The target is bacterial holo-[acyl-carrier-protein] synthase.

Target sequence: MILGLGIDLVHIPRVEKAVNRWGEKFLSRVFTSEECSYCLKHKQPAQGLALRFAAKEACSKALGTGMRLGVTWRQMAIAHEPSGKPVLHLSGSALKKATDLGANNWHVSLSHEGEYATAVVIMSGQLVSERKGRSDTILN

Starting nanobody, numbered sequentially along the chain: EVKLVESGGGLVQPGGSLRLSCAASGSGANFISMGWYRQTPGKQRDLVADIKGRVSKNYGDSVKGRFTISRDNTKNTVYLQMNSLKPEDTAVYYCYGRRLGEPPYWGQGTQVTVSS

Predicted structure:
């Protein structure tokens, strides 16, 4: 069951300008050290940073909170599987809000074209069962 | 205009130590990476060390284990602690800084001479 959905579109130069204006103050507020290290190794670091910025915005929309109610940028971290597939890791208040929503899975997809980066986040949940006398297995 | 000013160079005996500093001044001195290259006459500049963000440090093979780069973002300053100096470390040391989407900015250089 889909419990939340968010999309965001980011102009990559906007993130580039924020980094150039605010430096580590911006980077450390929005991104984890791992995210920064990953993005800064590439030829076009601004693209990777903008994709993650969009993903965090999309995630905050999927949670229904925005960057409020204790939800912060660094609590919504983007990592990659060995295949290169992006994965979303939640911590702190972001994880709590996802759990309060009834979600037990969350999904992210990233894309960029020209000067724009976009991300979609879906919060999903599974209802194990309310069957009487059944095992208390709650999750897959 | 952004300026990079190196200091701390000089003459030192083999086995000695020096600490180089590079202060960035002017508007827009928020570099995503800063570092040091060195050059001997007639040769290209070689990487000595750089730091990207606060966490990603990279060193040239000939200085690894002897040199340490650090950065103070509140002062827009990068430091190079050079220990166990050798005559082959003699060079002009250039500070550099990089912003996203722009070519590197270079300092004027500071001479380091390691000699008896």
């Amino acid at each position: 069951m889909i419990l939340g959905l968010g999309i965001d579109l980011v102009h990559i130069p906007r993130v580039e300008k924020a980094v150039n204006r605010w430096g580590e103050k911006f980077l450390s507020r929005v991104f984890t050290s791992e995210e920064c290290s990953y993005c800064l190794k590439h030829k076009q670091p601004a693209q990777g940073l903008a994709l993650r910025f969009a993903a965090k915005e999309a995630c905050s929309k999927a949670l229904g909170t925005g960057m409020r109610l204790g939800v912060t940028w660094r609590q919504m971290a983007i990592a990659h599987e060995p295949s290169g597939k992006p994965v979303l890791h939640l911590s702190g208040s972001a994880l709590k809000k996802a759990t309060d929503l009834g979600a037990n899975n969350w999904h992210v997809s990233l894309s960029h074209e020209g000067e724009y980066a976009t991300a979609v986040v879906i919060m999903s949940g599974q209802l194990v069962s309310e069957r009487k006398g059944r095992s208390d297995t709650i999750l897959n | 205009e952004v300026k990079l000013v190196e200091s701390g160079g000089g003459l030192v005996q083999p086995g000695g130590s020096l600490r180089l500093s590079c202060a960035a001044s002017g508007s827009g001195a928020n570099f995503i990476s800063m570092g040091w290259y060195r050059q001997t006459p007639g040769k290209q500049r070689d990487l000595v060390a750089d730091i990207k963000g606060r966490v990603s440090k990279n060193y040239g093979d000939s200085v690894k284990g002897r040199f340490t780069i650090s950065r103070d973002n509140t002062k827009n300053t990068v430091y190079l602690q050079m220990n166990s100096l050798k005559p082959e470390d003699t060079a002009v040391y250039y500070c550099y800084g990089r912003r996203l989407g722009e070519p590197p900015y270079w300092g004027q250089g500071t001479q380091v001479t390691v000699s008896s």

All structures and binding effects described here are predicted by computer, not measured in a laboratory.

Problem: What do p.Gly53Asn in the binder's CDR2 loop and p.Arg99Glu in CDR3 do?

Solution: Predicted stability stays about the same, so the starting design remains the parent sequence. Gly53 only grazes the target, whereas Asn53 rests on target Leu40 and hydrogen-bonds to its backbone. Glu99 lies against target Asn20 as arginine does, despite the reversed charge.

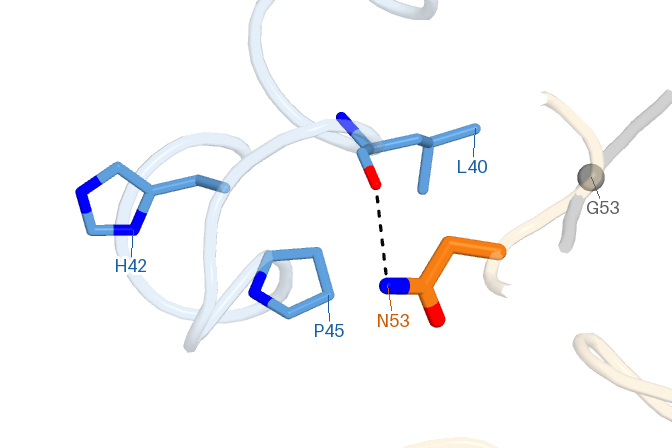
The p.Gly53Asn change near target Leu40, His42 and Pro45, with the old binder laid onto the new pose (old side chain gray, new orange, target residues blue). Each close-up shows one of several predicted models, with close polar atoms joined by dashes; the text counts only contacts that most of the models share.

Problem: How does the binder fare with p.Asn30Lys in CDR1 and p.Arg54Tyr in CDR2?

Solution: This pair is predicted to stabilize the complex, and the mutant becomes the parent sequence. Arg54's salt bridge to target Glu24 gives way to a tyrosine lying across target Gly23, Glu24 and Leu27. Lys30 still touches target Arg21 but loses asparagine's hydrogen bond to its backbone. Elsewhere, binder Asn73 hydrogen-bonds to target Glu24, and binder Arg98 reaches target His42 and Pro45. The ring's broader packing may explain the gain, though neither change is tested alone.

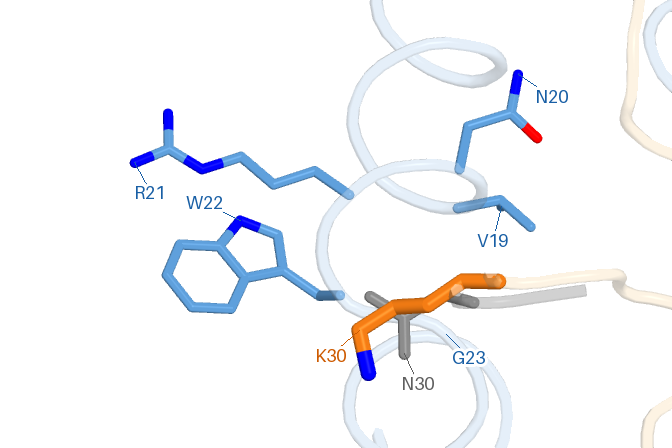
The p.Asn30Lys change beside target residues Val19 through Gly23.

Problem: What follows from p.Tyr54Leu and p.Ser56Thr, both in CDR2?

Solution: They are predicted to destabilize the complex severely and are dropped. The mutant cannot be placed reliably on the target, so its contacts are unknown. In the parent sequence, Ser56 merely brushes target Ser37, which makes the loss of tyrosine's wide, flat ring the likelier cause.

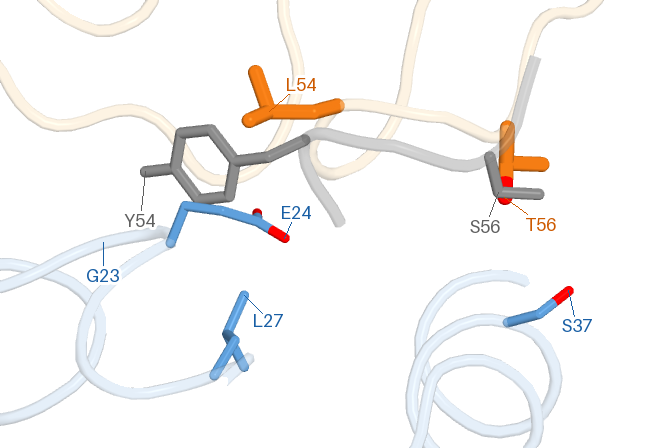
The p.Tyr54Leu and p.Ser56Thr changes with target Gly23, Glu24, Leu27 and Ser37.

Problem: What if CDR3 carries p.Arg99Ser and p.Glu102Gln?

Solution: The predicted effect is neutral, and the parent sequence stays. The short Ser99 gives up most of arginine's contact with target Asn20, and position 102 loses its faint touch there. Binder Ala29 and Lys30 pick up contacts with that same asparagine, perhaps compensating, while binder Arg98 lets go of the target.

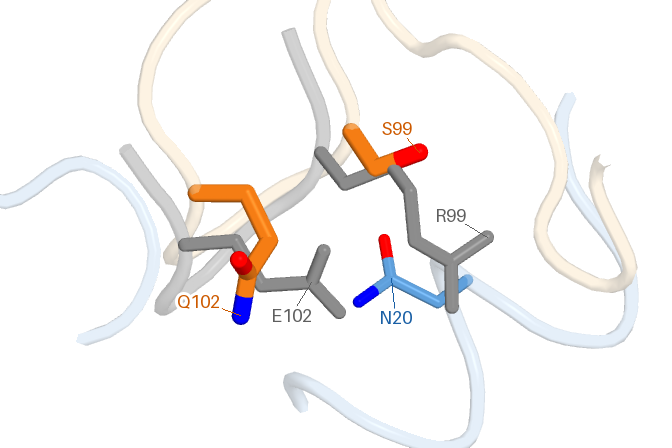
The p.Arg99Ser and p.Glu102Gln changes around target Asn20.

Problem: And what about p.Arg99Lys with p.Gly101Ala in the same loop?

Solution: A large destabilization is predicted, so neither is kept. No dependable bound structure emerges. In the parent sequence, Arg99 leans on target Asn20 and Gly101 skims target Glu16, modest contacts that do not explain so large a loss.

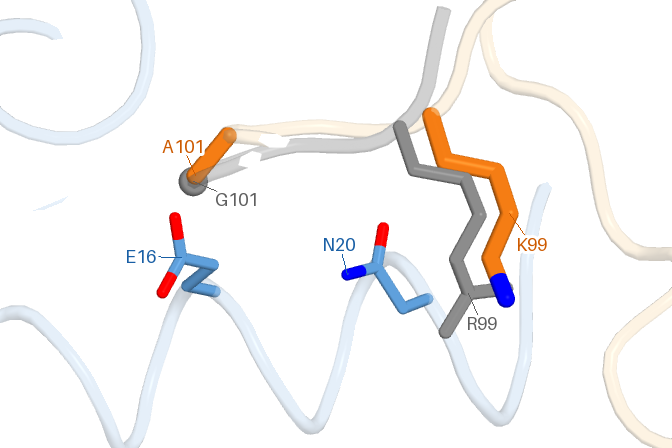
The p.Arg99Lys and p.Gly101Ala changes with target Glu16 and Asn20.

Problem: How do p.Lys30Asn and p.Tyr54His affect the complex?

Solution: They are predicted to destabilize it, and the parent sequence stands. Asn30 regains its hydrogen bond to the backbone of target Arg21. His54 hydrogen-bonds to target Glu24 but lacks tyrosine's packing against Gly23 and Leu27, and binder Asn73 and Arg98 lose their hydrogen bonds. A smaller, more polar ring probably covers this partly hydrophobic patch less well.

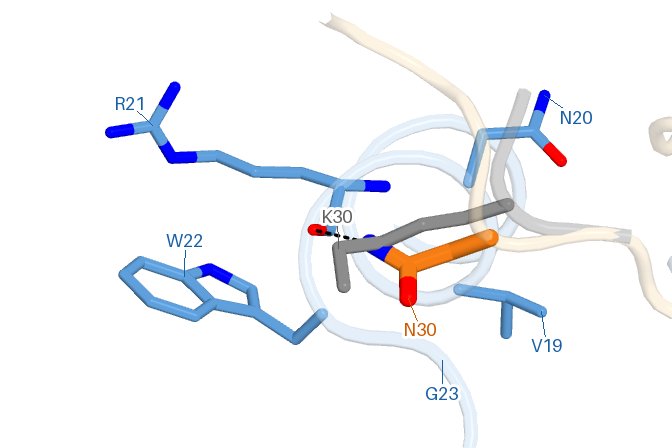
The p.Lys30Asn change beside target residues Val19 through Gly23.

Problem: What is the effect of p.Ile32Leu in CDR1 with p.Gly53Asp in CDR2?

Solution: The modelled complex is destabilized, and both changes are set aside. Ile32 spans target Val19, Leu27 and Leu40, but the differently branched Leu32 reaches only Leu40. Asp53 also settles against that leucine, which glycine scarcely meets. Either the thinner hydrophobic packing or a charge beside a greasy side chain could be responsible.

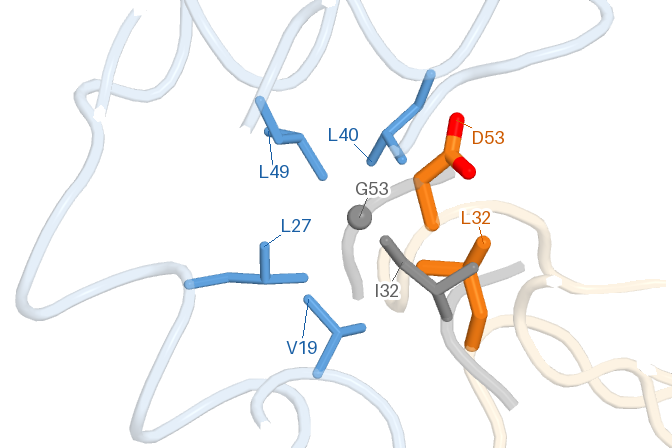
The p.Ile32Leu and p.Gly53Asp changes among target Val19, Leu27, Leu40 and Leu49.

Problem: What does p.Gly53Ser do by itself?

Solution: It is predicted to stabilize the complex and joins the parent sequence. Like glycine, Ser53 hardly touches target Leu40, so the benefit seems to come through its neighbours. Binder Lys52 gains a hydrogen bond to the backbone of target Leu40. Binder Tyr54 leaves target Gly23, hydrogen-bonds to Glu24 and meets Ser33, while binder Ile32 loses target Val19 and Leu27. Serine is less flexible than glycine and may steady CDR2 without the bulk of asparagine or the charge of aspartate.

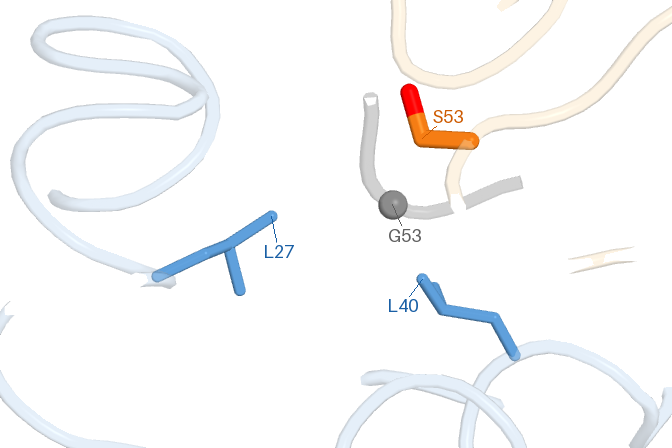
The p.Gly53Ser change near target Leu27 and Leu40.

Problem: How does CDR3 respond to p.Arg99Lys and p.Gly101Arg?

Solution: This mutant is predicted to destabilize the complex and is not carried forward. Lys99 adds a hydrogen bond to the backbone of target Asn20, and Arg101 turns glycine's glancing contact with target Glu16 into a salt bridge. Meanwhile, binder Ile32 leaves target Leu40, and target Glu24 trades its hydrogen bond with binder Tyr54 for bonds with Ser53 and Asn73. These mostly attractive contacts do not account for the result.

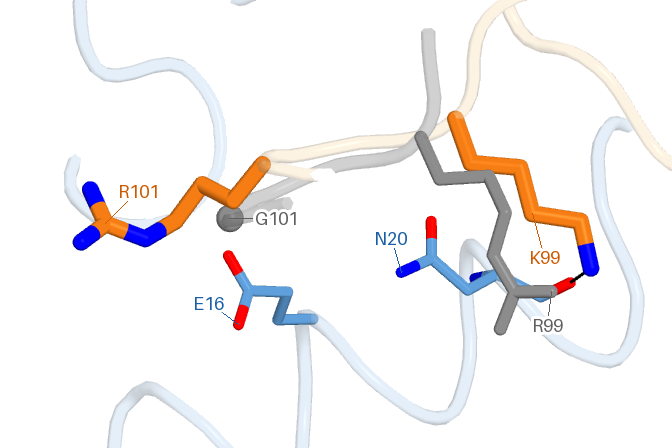
The p.Gly101Arg and p.Arg99Lys changes with target Glu16 and Asn20.

Problem: What happens with p.Tyr54Glu in CDR2 and p.Leu100Gln in CDR3?

Solution: The prediction is a sharp destabilization, and the parent sequence is retained. The mutant has no trustworthy binding position. Before the changes, Tyr54 lies against target Glu24, Leu27, Ser33, Cys36, Ser37 and Leu40, while Leu100 nestles among target Glu16, Val19, Pro45 and Ala46. Polar replacements probably suit both patches poorly, and Glu54 may also repel target Glu24.

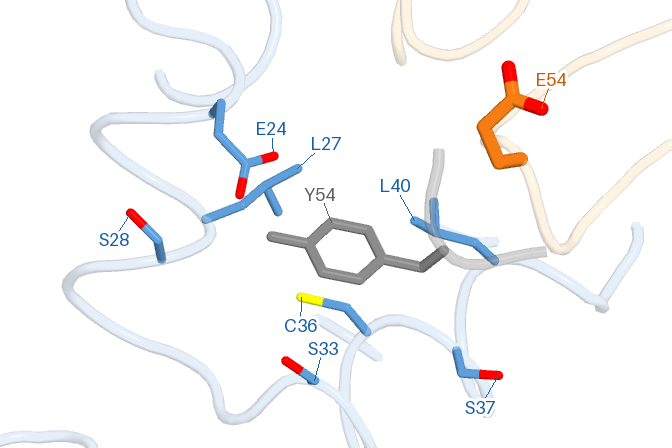
The p.Tyr54Glu change, laid onto the earlier design's pose, among target Glu24, Leu27, Ser33, Ser37 and Leu40.

Problem: Where do p.Tyr54Ala and p.Gly101Ser take the design?

Solution: They are predicted to destabilize the complex greatly and are discarded. The bound arrangement is too uncertain to read, but alanine's methyl group is unlikely to fill the space tyrosine occupies between target Leu27 and Leu40. Replacing the flexible Gly101 near target Glu16 may contribute too.

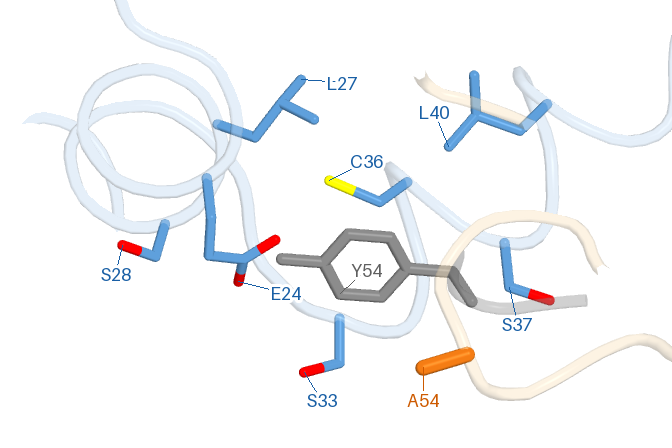
The p.Tyr54Ala change, laid onto the earlier design's pose, with target Glu24, Leu27, Ser33, Ser37 and Leu40.

Problem: What comes of combining p.Lys30Asn with p.Gly101Arg?

Solution: Together they are predicted to stabilize the complex, giving a new parent sequence. Where Lys30 rests on target Gly23, Asn30 touches Trp22 and hydrogen-bonds to the backbone of Arg21. Arg101 reaches further than glycine to pair its positive charge with target Glu16, and binder Ile32 shifts from target Leu40 to Val19. Each change also appears in an earlier mutant predicted to destabilize the complex, so the accompanying changes seem to matter.

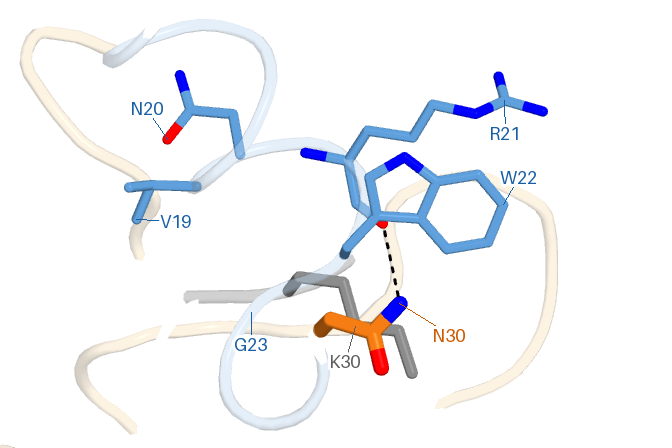
The p.Lys30Asn change alongside target Arg21, Trp22 and Gly23.

Problem: What does p.Arg99Lys do on its own?

Solution: It leaves predicted stability essentially unchanged and is not adopted. Lys99 keeps arginine's packing against target Asn20 and adds a hydrogen bond to its backbone. Such a bond may do little more than replace one made with water.

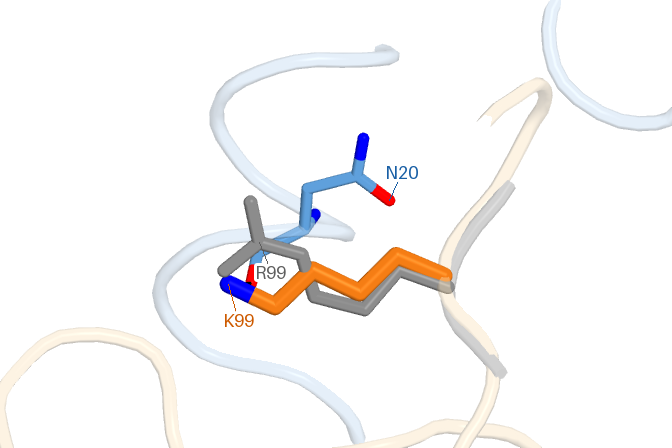
The p.Arg99Lys change next to target Asn20.

Problem: How does the complex respond to p.Asn30His in CDR1 and p.Tyr54Gln in CDR2?

Solution: It is predicted to be strongly destabilized, and the parent sequence remains in place. With no credible structure for the bound mutant, only the old contacts offer clues. Glutamine can form hydrogen bonds but lacks the flat surface that tyrosine lays against target Leu27, Cys36 and Leu40. The bulkier His30 may also fail to reproduce asparagine's bond to the backbone of target Arg21.

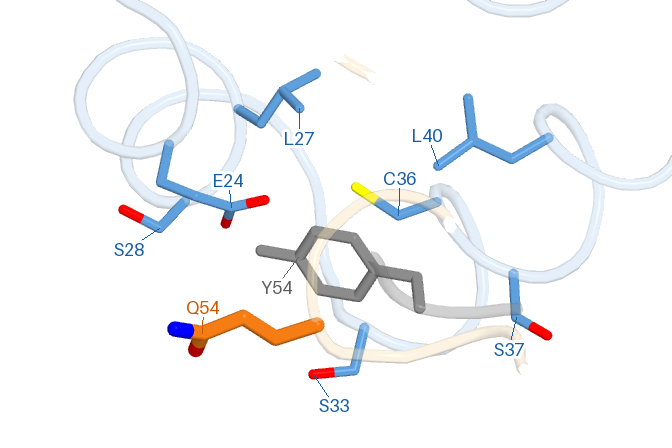
The p.Tyr54Gln change among target Glu24, Leu27, Ser33, Cys36, Ser37 and Leu40.

Problem: What if p.Arg99Lys is accompanied by p.Glu102Gln?

Solution: The pair is predicted to stabilize the complex, and both enter the parent sequence. Lys99 again bonds to the backbone of target Asn20, Gln102 only skirts that residue as glutamate does, and binder Ile32 gains target Gly23. Since lysine alone is neutral, Gln102 appears to make the difference here, although it brings no gain in the earlier mutant with Ser99. Its contacts do not show why; removing a negative charge from the loop facing target Glu16 is one possibility.

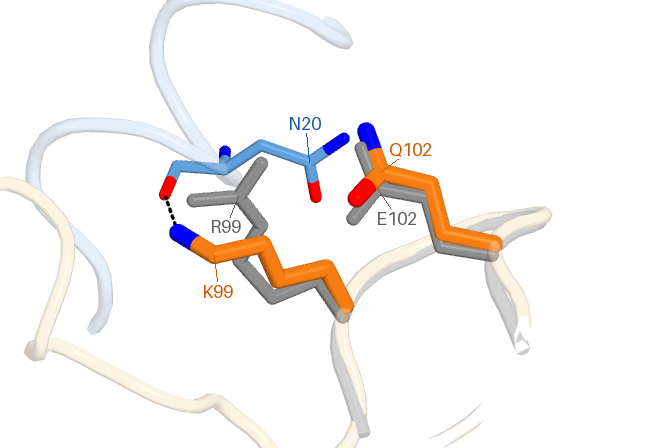
The p.Arg99Lys and p.Glu102Gln changes near target Asn20.

This mutant is the best design overall, and its confidently modelled complex is predicted to be far more stable than the starting one. It carries p.Gly53Ser, p.Arg54Tyr, p.Arg99Lys, p.Gly101Arg and p.Glu102Gln, with position 30 back at its original asparagine.

Final nanobody: EVKLVESGGGLVQPGGSLRLSCAASGSGANFISMGWYRQTPGKQRDLVADIKSYVSKNYGDSVKGRFTISRDNTKNTVYLQMNSLKPEDTAVYYCYGRKLRQPPYWGQGTQVTVSS

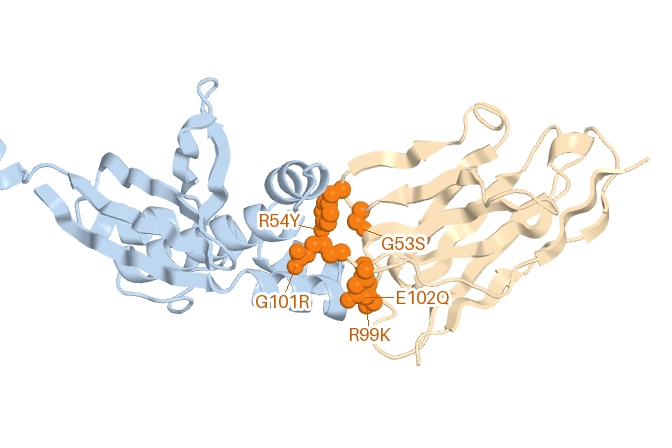
The whole final complex, with the target pale blue, the binder pale orange and the side chains that differ from the start as orange spheres.

Against this target, the predictions most consistently favor tyrosine at binder position 54, where a broad ring covers target Glu24, Leu27, Ser33, Cys36, Ser37 and Leu40. Beside it they favor a small, uncharged Ser53, which joins binder Asn73 in hydrogen-bonding to target Glu24. Binder Lys52 and Val55 rest on target Leu40, while the hydrophobic Ile32 and Leu100 of the binder both meet target Val19.

Among the polar contacts, the predictions favor combinations. Binder Asn30, bonded to the backbone of target Arg21, goes with a long, positive Arg101 that reaches target Glu16. Binder Lys99, bonded to the backbone of target Asn20, goes with a neutral Gln102.

The predictions argue against smaller, nonaromatic or acidic residues at binder position 54, and suggest caution with Leu32, Asp53, Gln100, and alanine or serine at 101. Each of these appears only alongside another change, so its individual cost remains uncertain.